Our target is an endonuclease, with this sequence: MAARRRTKKLKSPAQTSSDPADLPAILLEVHRRLYQSYGPQGWWPGDGPADVIIGAILTQAAAWTNVEMAIANLKEAGCWSLEAIDSQPEEVLAEIIRPSGYFNAKARKLKAFARHLQLNHDGDLNKMLSQETAALRDELLSIHGIGPETADDIVLYAAGKPSFVIDSYTHRIVQRLGIAGEEQTKSYDGCQAFFHDNLPADAPLFNEYHALLDRHAKEACAKTPRCHGCCLLDLCDTGKRALPAD

We start from this 73-residue minibinder: SELLFPAQMFMELFTRKDVRENLPFEKGVLERRKNSKNADPQDIDEIEDAIDELELMLEQFDAQGITDDDKAR

Backbone model:
Amino acid sequence: MAARRRTKKLKSPAQTSSDPADLPAILLEVHRRLYQSYGPQGWWPGDGPADVIIGAILTQAAAWTNVEMAIANLKEAGCWSLEAIDSQPEEVLAEIIRPSGYFNAKARKLKAFARHLQLNHDGDLNKMLSQETAALRDELLSIHGIGPETADDIVLYAAGKPSFVIDSYTHRIVQRLGIAGEEQTKSYDGCQAFFHDNLPADAPLFNEYHALLDRHAKEACAKTPRCHGCCLLDLCDTGKRALPAD
Amino acid sequence: SELLFPAQMFMELFTRKDVRENLPFEKGVLERRKNSKNADPQDIDEIEDAIDELELMLEQFDAQGITDDDKAR
Repeated sequence: MAARRRTKKLKSPAQTSSDPADLPAILLEVHRRLYQSYGPQGWWPGDGPADVIIGAILTQAAAWTNVEMAIANLKEAGCWSLEAIDSQPEEVLAEIIRPSGYFNAKARKLKAFARHLQLNHDGDLNKMLSQETAALRDELLSIHGIGPETADDIVLYAAGKPSFVIDSYTHRIVQRLGIAGEEQTKSYDGCQAFFHDNLPADAPLFNEYHALLDRHAKEACAKTPRCHGCCLLDLCDTGKRALPAD
Repeated sequence: SELLFPAQMFMELFTRKDVRENLPFEKGVLERRKNSKNADPQDIDEIEDAIDELELMLEQFDAQGITDDDKAR
């Protein structure tokens, strides 16, 4: 019996970038599917903007369950506020937040934020957060230990202003989908612009979308992707290569 | 590469000393969670990812000649 010759490799999905006219519809469809699969995420847990800021610093390079342990310690110690953090010796704060990892560095960052707020806004967080989006973002980036991701967490989740957050999970999913240009996704700003150029500037949308992308990275699009059963499979360059259609 | 962008952002925020000191802490967390009767596989995956990132970061620091005395942002 002659062997059947398969002369074609899997066709590489040619979606190095989609037609620009289609991208808004594609990104809204991705959001719709994620929302259908996972539901509302309820981000950010807490009782106001200070909770978001402290949590955003603690979650740098940390699993959220470890951040939750650090938060519980801060509450027990009476230090679950920017004012209390400002008054704590740094070494004491570091031991309190130890479960979150990087606790010496994070203690410095928390104190730097609290000190900045006292010195520049007389401790008035709402005054700081009410600034125009770009001015707020520039000020946040000037604070020791605040990079673009943490700044945008604060802009979006604490200030309620539409700045899309790019973390390692979002970056991984965008690259795997193959709907943005490779050069565009090589920087934080490029990856953020991909979302900003193709979605309405809507803080509730950005809020839920970022949370859903985080959830998807944990449920399906992990380091080793579980493409079987992925709700984005037929939109995804990586998924089509892994599980080609008949 | 999908690691270039996240690694660059991380190196702006944490020194090599921070990473080296945190690695045994994260490994201890992983061992405690693996030995827990209520181990959540998703929690373990997140901690394993954090450890992999730290080990990669130390390799990146070494490749660039960055030492424990060098500063972050």

The site combines target loops, around Gln60 and Tyr102, with helices that carry Arg108, Lys109 and His171. The binder meets this surface with three helices. All the structures and binding effects here are inferred by computation, and none has been observed experimentally. We compare each trial with the baseline, the best design up to that point.

We begin with N22S, in helix 2, and predicted affinity falls. The binder's Asn22 rests against target Tyr102 and hydrogen-bonds to its backbone. Serine keeps the packing but loses the bond, probably because it is too short to reach.

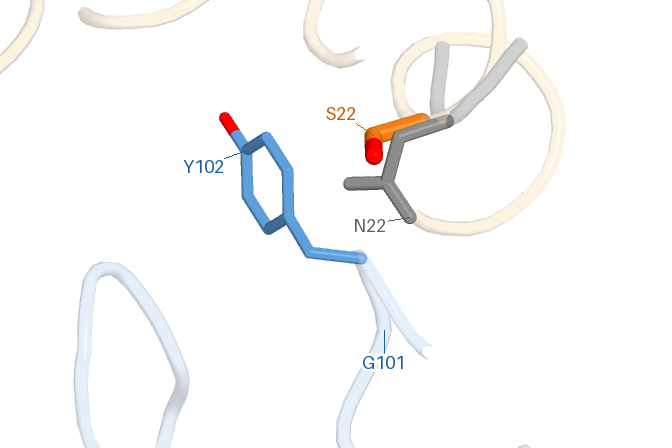
N22S beside target Gly101 and Tyr102, with the old side chain in gray, the new one in orange and target residues in blue. The close-ups each come from a single predicted structure, whose polar contacts are dashed; a bond that most other predictions lack is treated as absent in the text.

Next comes F14R+V19M, and predicted affinity falls sharply. Phe14, in the loop after binder helix 1, nestles against target Gln60, Tyr102 and Ala105, while Val19 in helix 2 only grazes that tyrosine. The variant cannot be placed reliably on the target. A charge where an aromatic ring used to pack is a plausible cause, but we cannot separate the two substitutions.

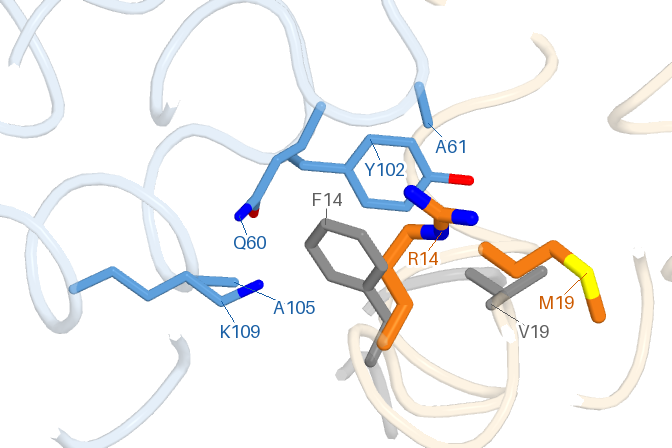
F14R+V19M with target Gln60, Ala61, Tyr102, Ala105 and Lys109.

S1L+D18I is predicted to destabilize the complex severely. The binder's Ser1 has no lasting contact, but Asp18 in helix 2 touches target Tyr102 and forms a salt bridge with target Arg108. Isoleucine cannot pair with that charge, which may be the problem, although we have no trustworthy model of this complex to inspect.

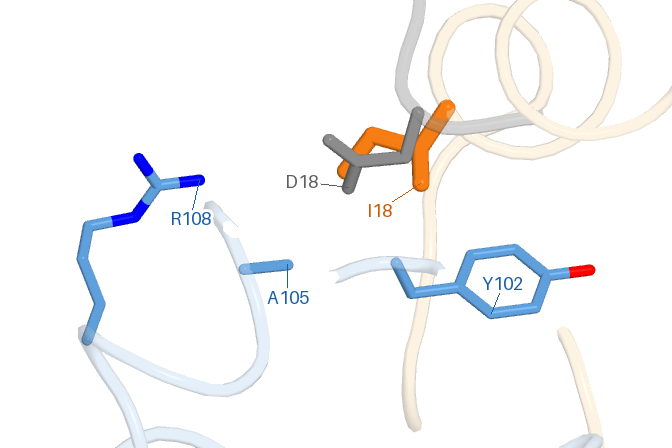
D18I near target Tyr102, Ala105 and Arg108.

With L13K+F25S, predicted affinity decreases. In helix 1, Lys13 keeps leucine's contact with target Gln60 and gains a salt bridge to target Glu149, but the backbone hydrogen bond to target Lys109 goes. In helix 2, Ser25 gives up the ring's packing against target Arg98, Pro99, Gly101 and Phe103. The losses apparently outweigh the gains.

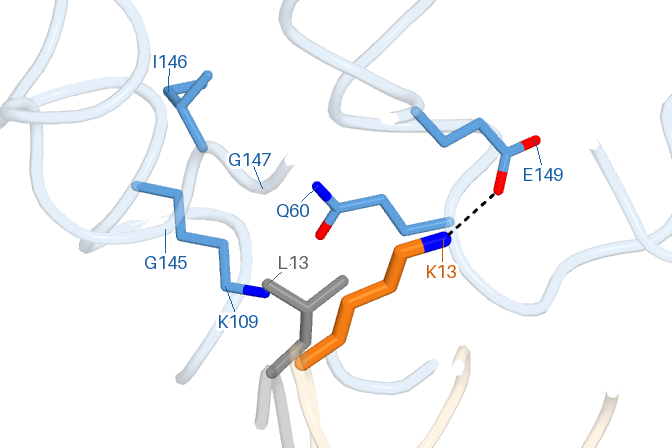
L13K among target residues including Gln60, Lys109 and Glu149.

R33L+D49Q leaves predicted affinity about level. Position 33, in helix 2, loses its hydrogen bond to target Asn66, and Gln49 in helix 3 merely brushes target Lys223. The binder shifts, and its Glu21 finds a hydrogen bond to target Asn104, perhaps in compensation. Our baseline is still the starting design.

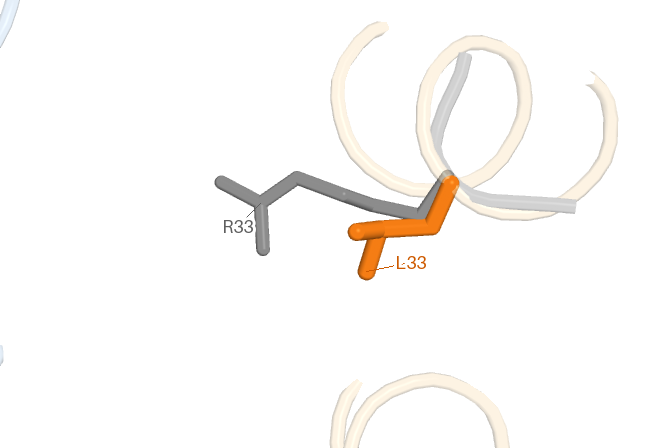
R33L, with the old binder overlaid on the new pose and no target residue near enough to draw.

Now take F5L, in helix 1: predicted affinity rises. Leucine keeps the ring's contacts with target His171, Ser187 and Tyr188, and lets go of target Ile166. Elsewhere, the binder's Asp49 gains a salt bridge to target Lys223. The smaller side chain may let the binder settle more comfortably. We carry F5L forward.

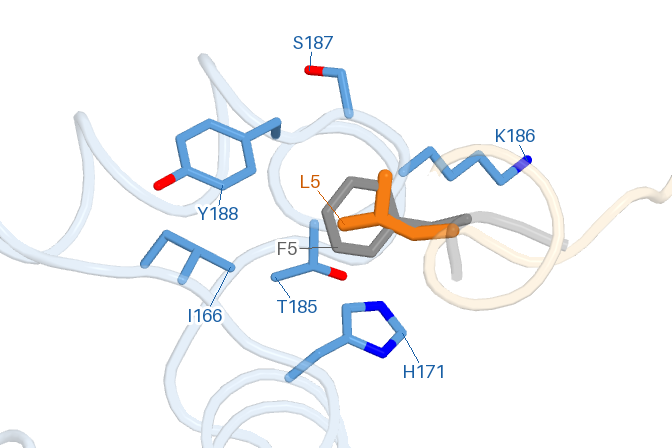
F5L against target residues including Ile166, His171, Ser187 and Tyr188.

On that baseline, F10L+D18E makes little difference to predicted affinity. In helix 1, Leu10 stays against target Ala61 but loses target Tyr102, while Glu18 does what aspartate did. The binder's Glu2 picks up bonds to target His171 and Arg176, and its Leu13 leaves target Gln60. These changes may cancel, and the pair is set aside.

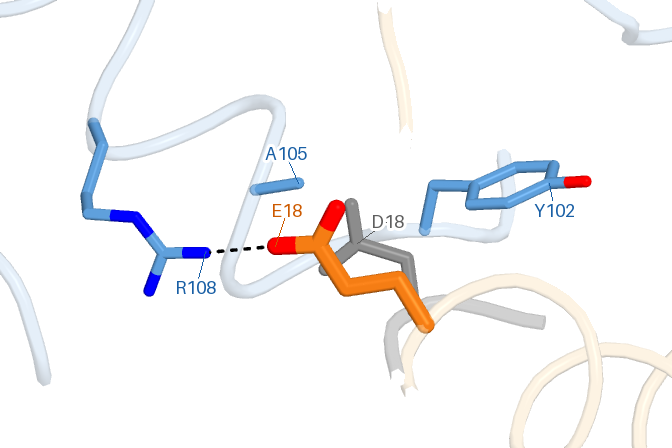
D18E alongside target Tyr102, Ala105 and Arg108.

With F10L+E53I, predicted affinity increases greatly. Leu10 behaves as before, and the binder's Glu2 makes the same new bonds. In helix 3, position 53 trades a salt bridge with target Lys223 for a glancing contact with target Ser168, which hardly explains so large a gain. The previous trial points us toward Ile53, but neither substitution is tested alone. Both enter the baseline.

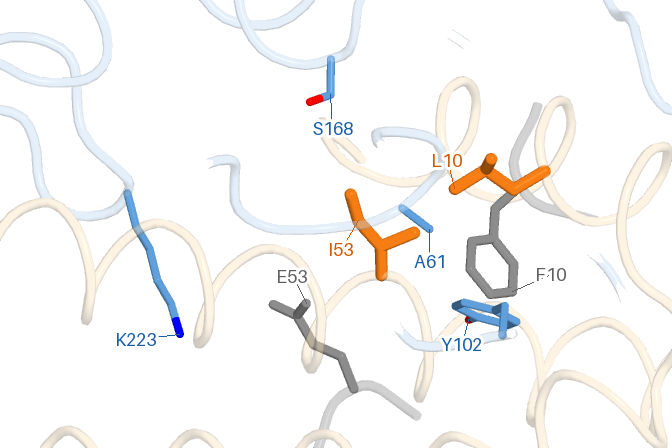
F10L+E53I with target Ala61, Tyr102, Ser168 and Lys223.

Staying in helix 3, D43T+D45V is predicted to destabilize the complex. Thr43 still touches target Thr65 but lacks aspartate's hydrogen bond to it, and Val45 loses faint contacts with target Ala222 and Arg226. The missing bond may matter, as may removing negative charge near a basic surface.

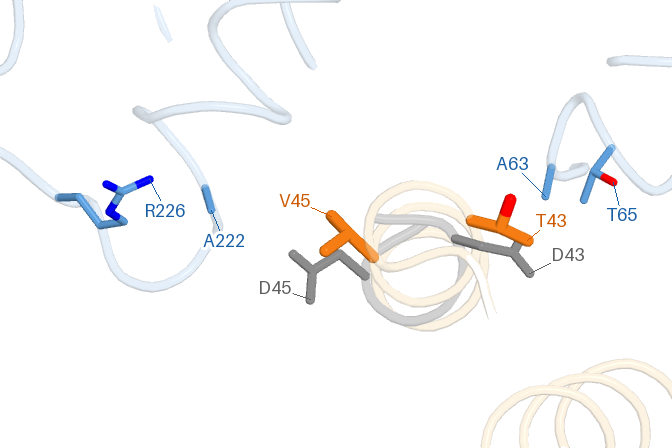
D43T+D45V with target Ala63, Thr65, Ala222 and Arg226.

Back in helix 2, we have D18E+V19T, and predicted affinity increases. Glu18 holds the salt bridge to target Arg108 and reaches target Tyr102, which aspartate misses in this baseline. Threonine is about the size of valine but has a hydroxyl, and Thr19 both packs against that tyrosine and hydrogen-bonds to it. This closer fit plausibly explains the gain, and we keep both substitutions.

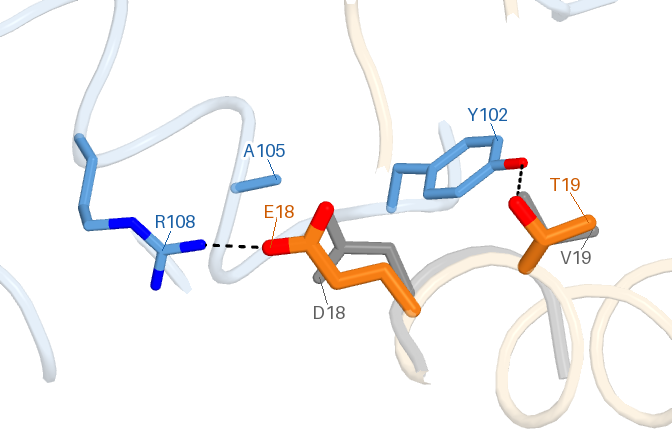
D18E+V19T beside target Tyr102, Ala105 and Arg108.

Predicted affinity holds steady with E18D+D49E. The binder's Asp18 retains the contacts with target Tyr102 and Arg108. Its Glu49 preserves a salt bridge to target Arg172 but drops a hydrogen bond to target Tyr169. Either acid seems to serve at position 18, hinting that Thr19 matters more in the previous pair. The baseline stays.

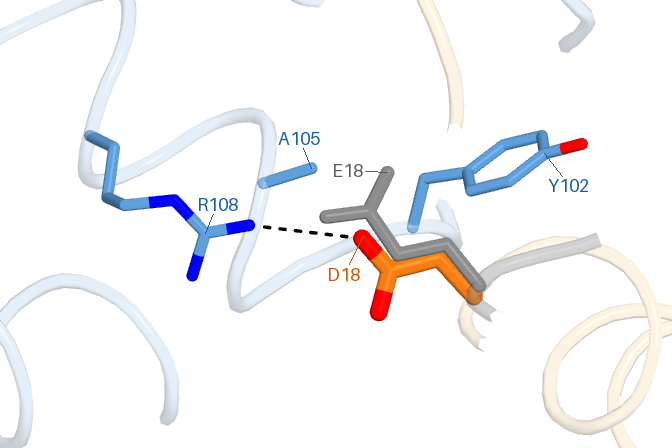
E18D next to target Tyr102, Ala105 and Arg108.

F25M leaves predicted affinity essentially unchanged. The binder's ring spreads over target Arg98, Pro99, Gly101 and Phe103, whereas methionine touches only the last of these. A smaller hydrophobic contact may be enough here, though the baseline retains Phe25.

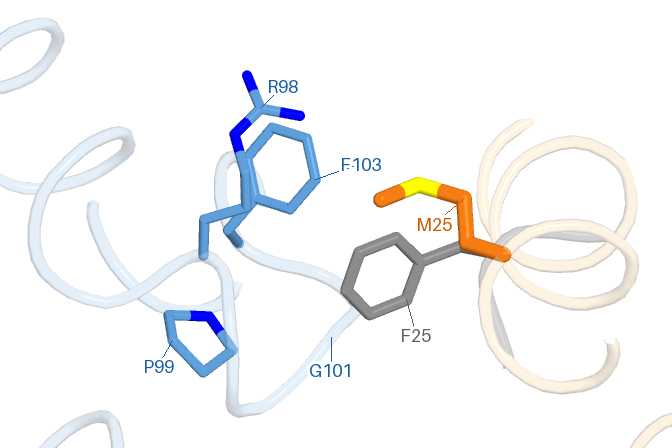
F25M facing target Arg98, Pro99, Gly101 and Phe103.

For F14I+T19E, predicted affinity falls steeply, and no dependable bound structure emerges. Isoleucine may not fill the ring's space among target Gln60, Tyr102, Ala105 and Lys109, and glutamate puts a charge where threonine meets target Tyr102. Both trials that remove the binder's Phe14 fare very badly, but both also change position 19.

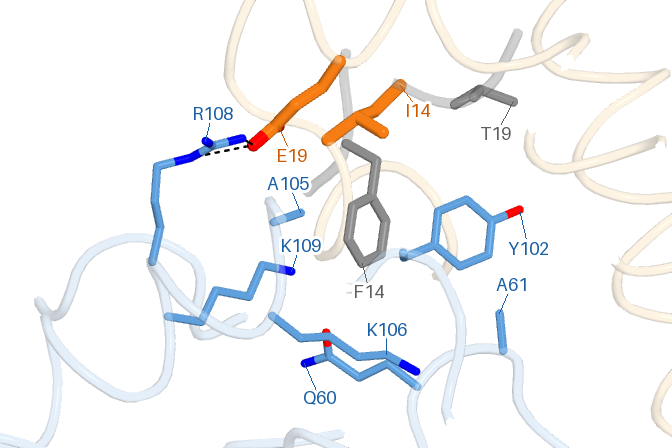
F14I+T19E amid target residues including Gln60, Tyr102, Ala105 and Lys109.

L5A has no clear effect on predicted affinity. Alanine keeps target His171 but no longer reaches target Lys186 or Ser187, and the binder's Glu2 loses its backbone hydrogen bond. Bulk seems unnecessary here, so the earlier gain may come from shedding the ring. Leu5 remains in the baseline.

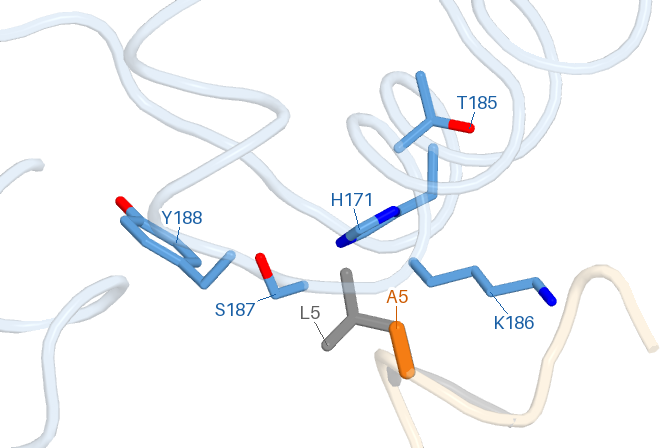
L5A near target residues including His171, Lys186 and Ser187.

With I53V+M57A, in helix 3, predicted affinity stays about the same, and the baseline stands. The shorter side chains give up marginal contacts with target Ser168 and Tyr102, while helix 1 rearranges some packing. Those marginal contacts appear to contribute little.

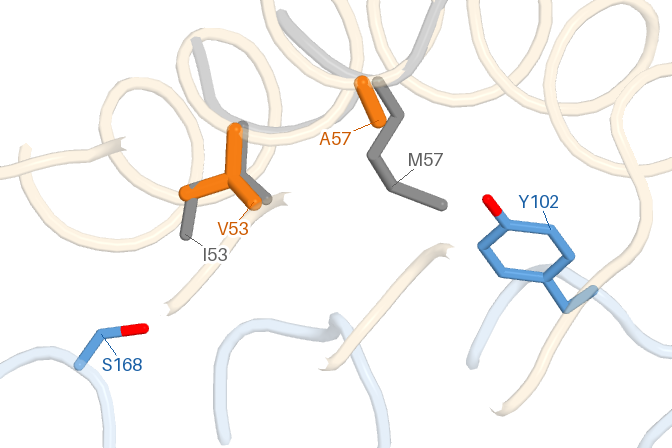
I53V+M57A with target Tyr102 and Ser168.

The best design therefore carries F5L+F10L+D18E+V19T+E53I, and its predicted affinity is far above that of the start. Here is its sequence: SELLLPAQMLMELFTRKETRENLPFEKGVLERRKNSKNADPQDIDEIEDAIDILELMLEQFDAQGITDDDKAR

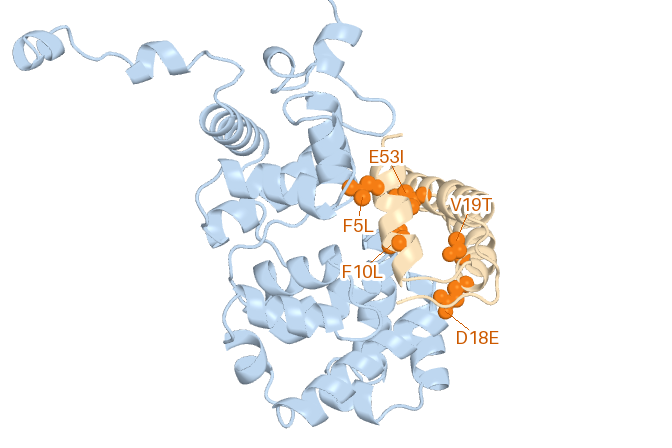
The whole final complex, with the target in pale blue, the binder in pale orange and side chains that differ from the start as orange spheres.

So what does this target want? The predictions favor a binder that surrounds target Tyr102, with an aromatic ring at position 14, threonine at 19 and an asparagine at 22 that reaches the tyrosine's backbone. They favor an acid of either length at 18, facing target Arg108. They also favor a small or medium aliphatic residue at binder position 5, a hydrophobic one at 25, and leucine at 10 together with isoleucine or valine at 53.

The predictions argue against phenylalanine at 5 and serine at 22. With less certainty, since these substitutions come in pairs, they also argue against replacing the binder's Phe14, putting a hydrophobic residue at 18, combining lysine at 13 with serine at 25, or removing the acids at 43 and 45.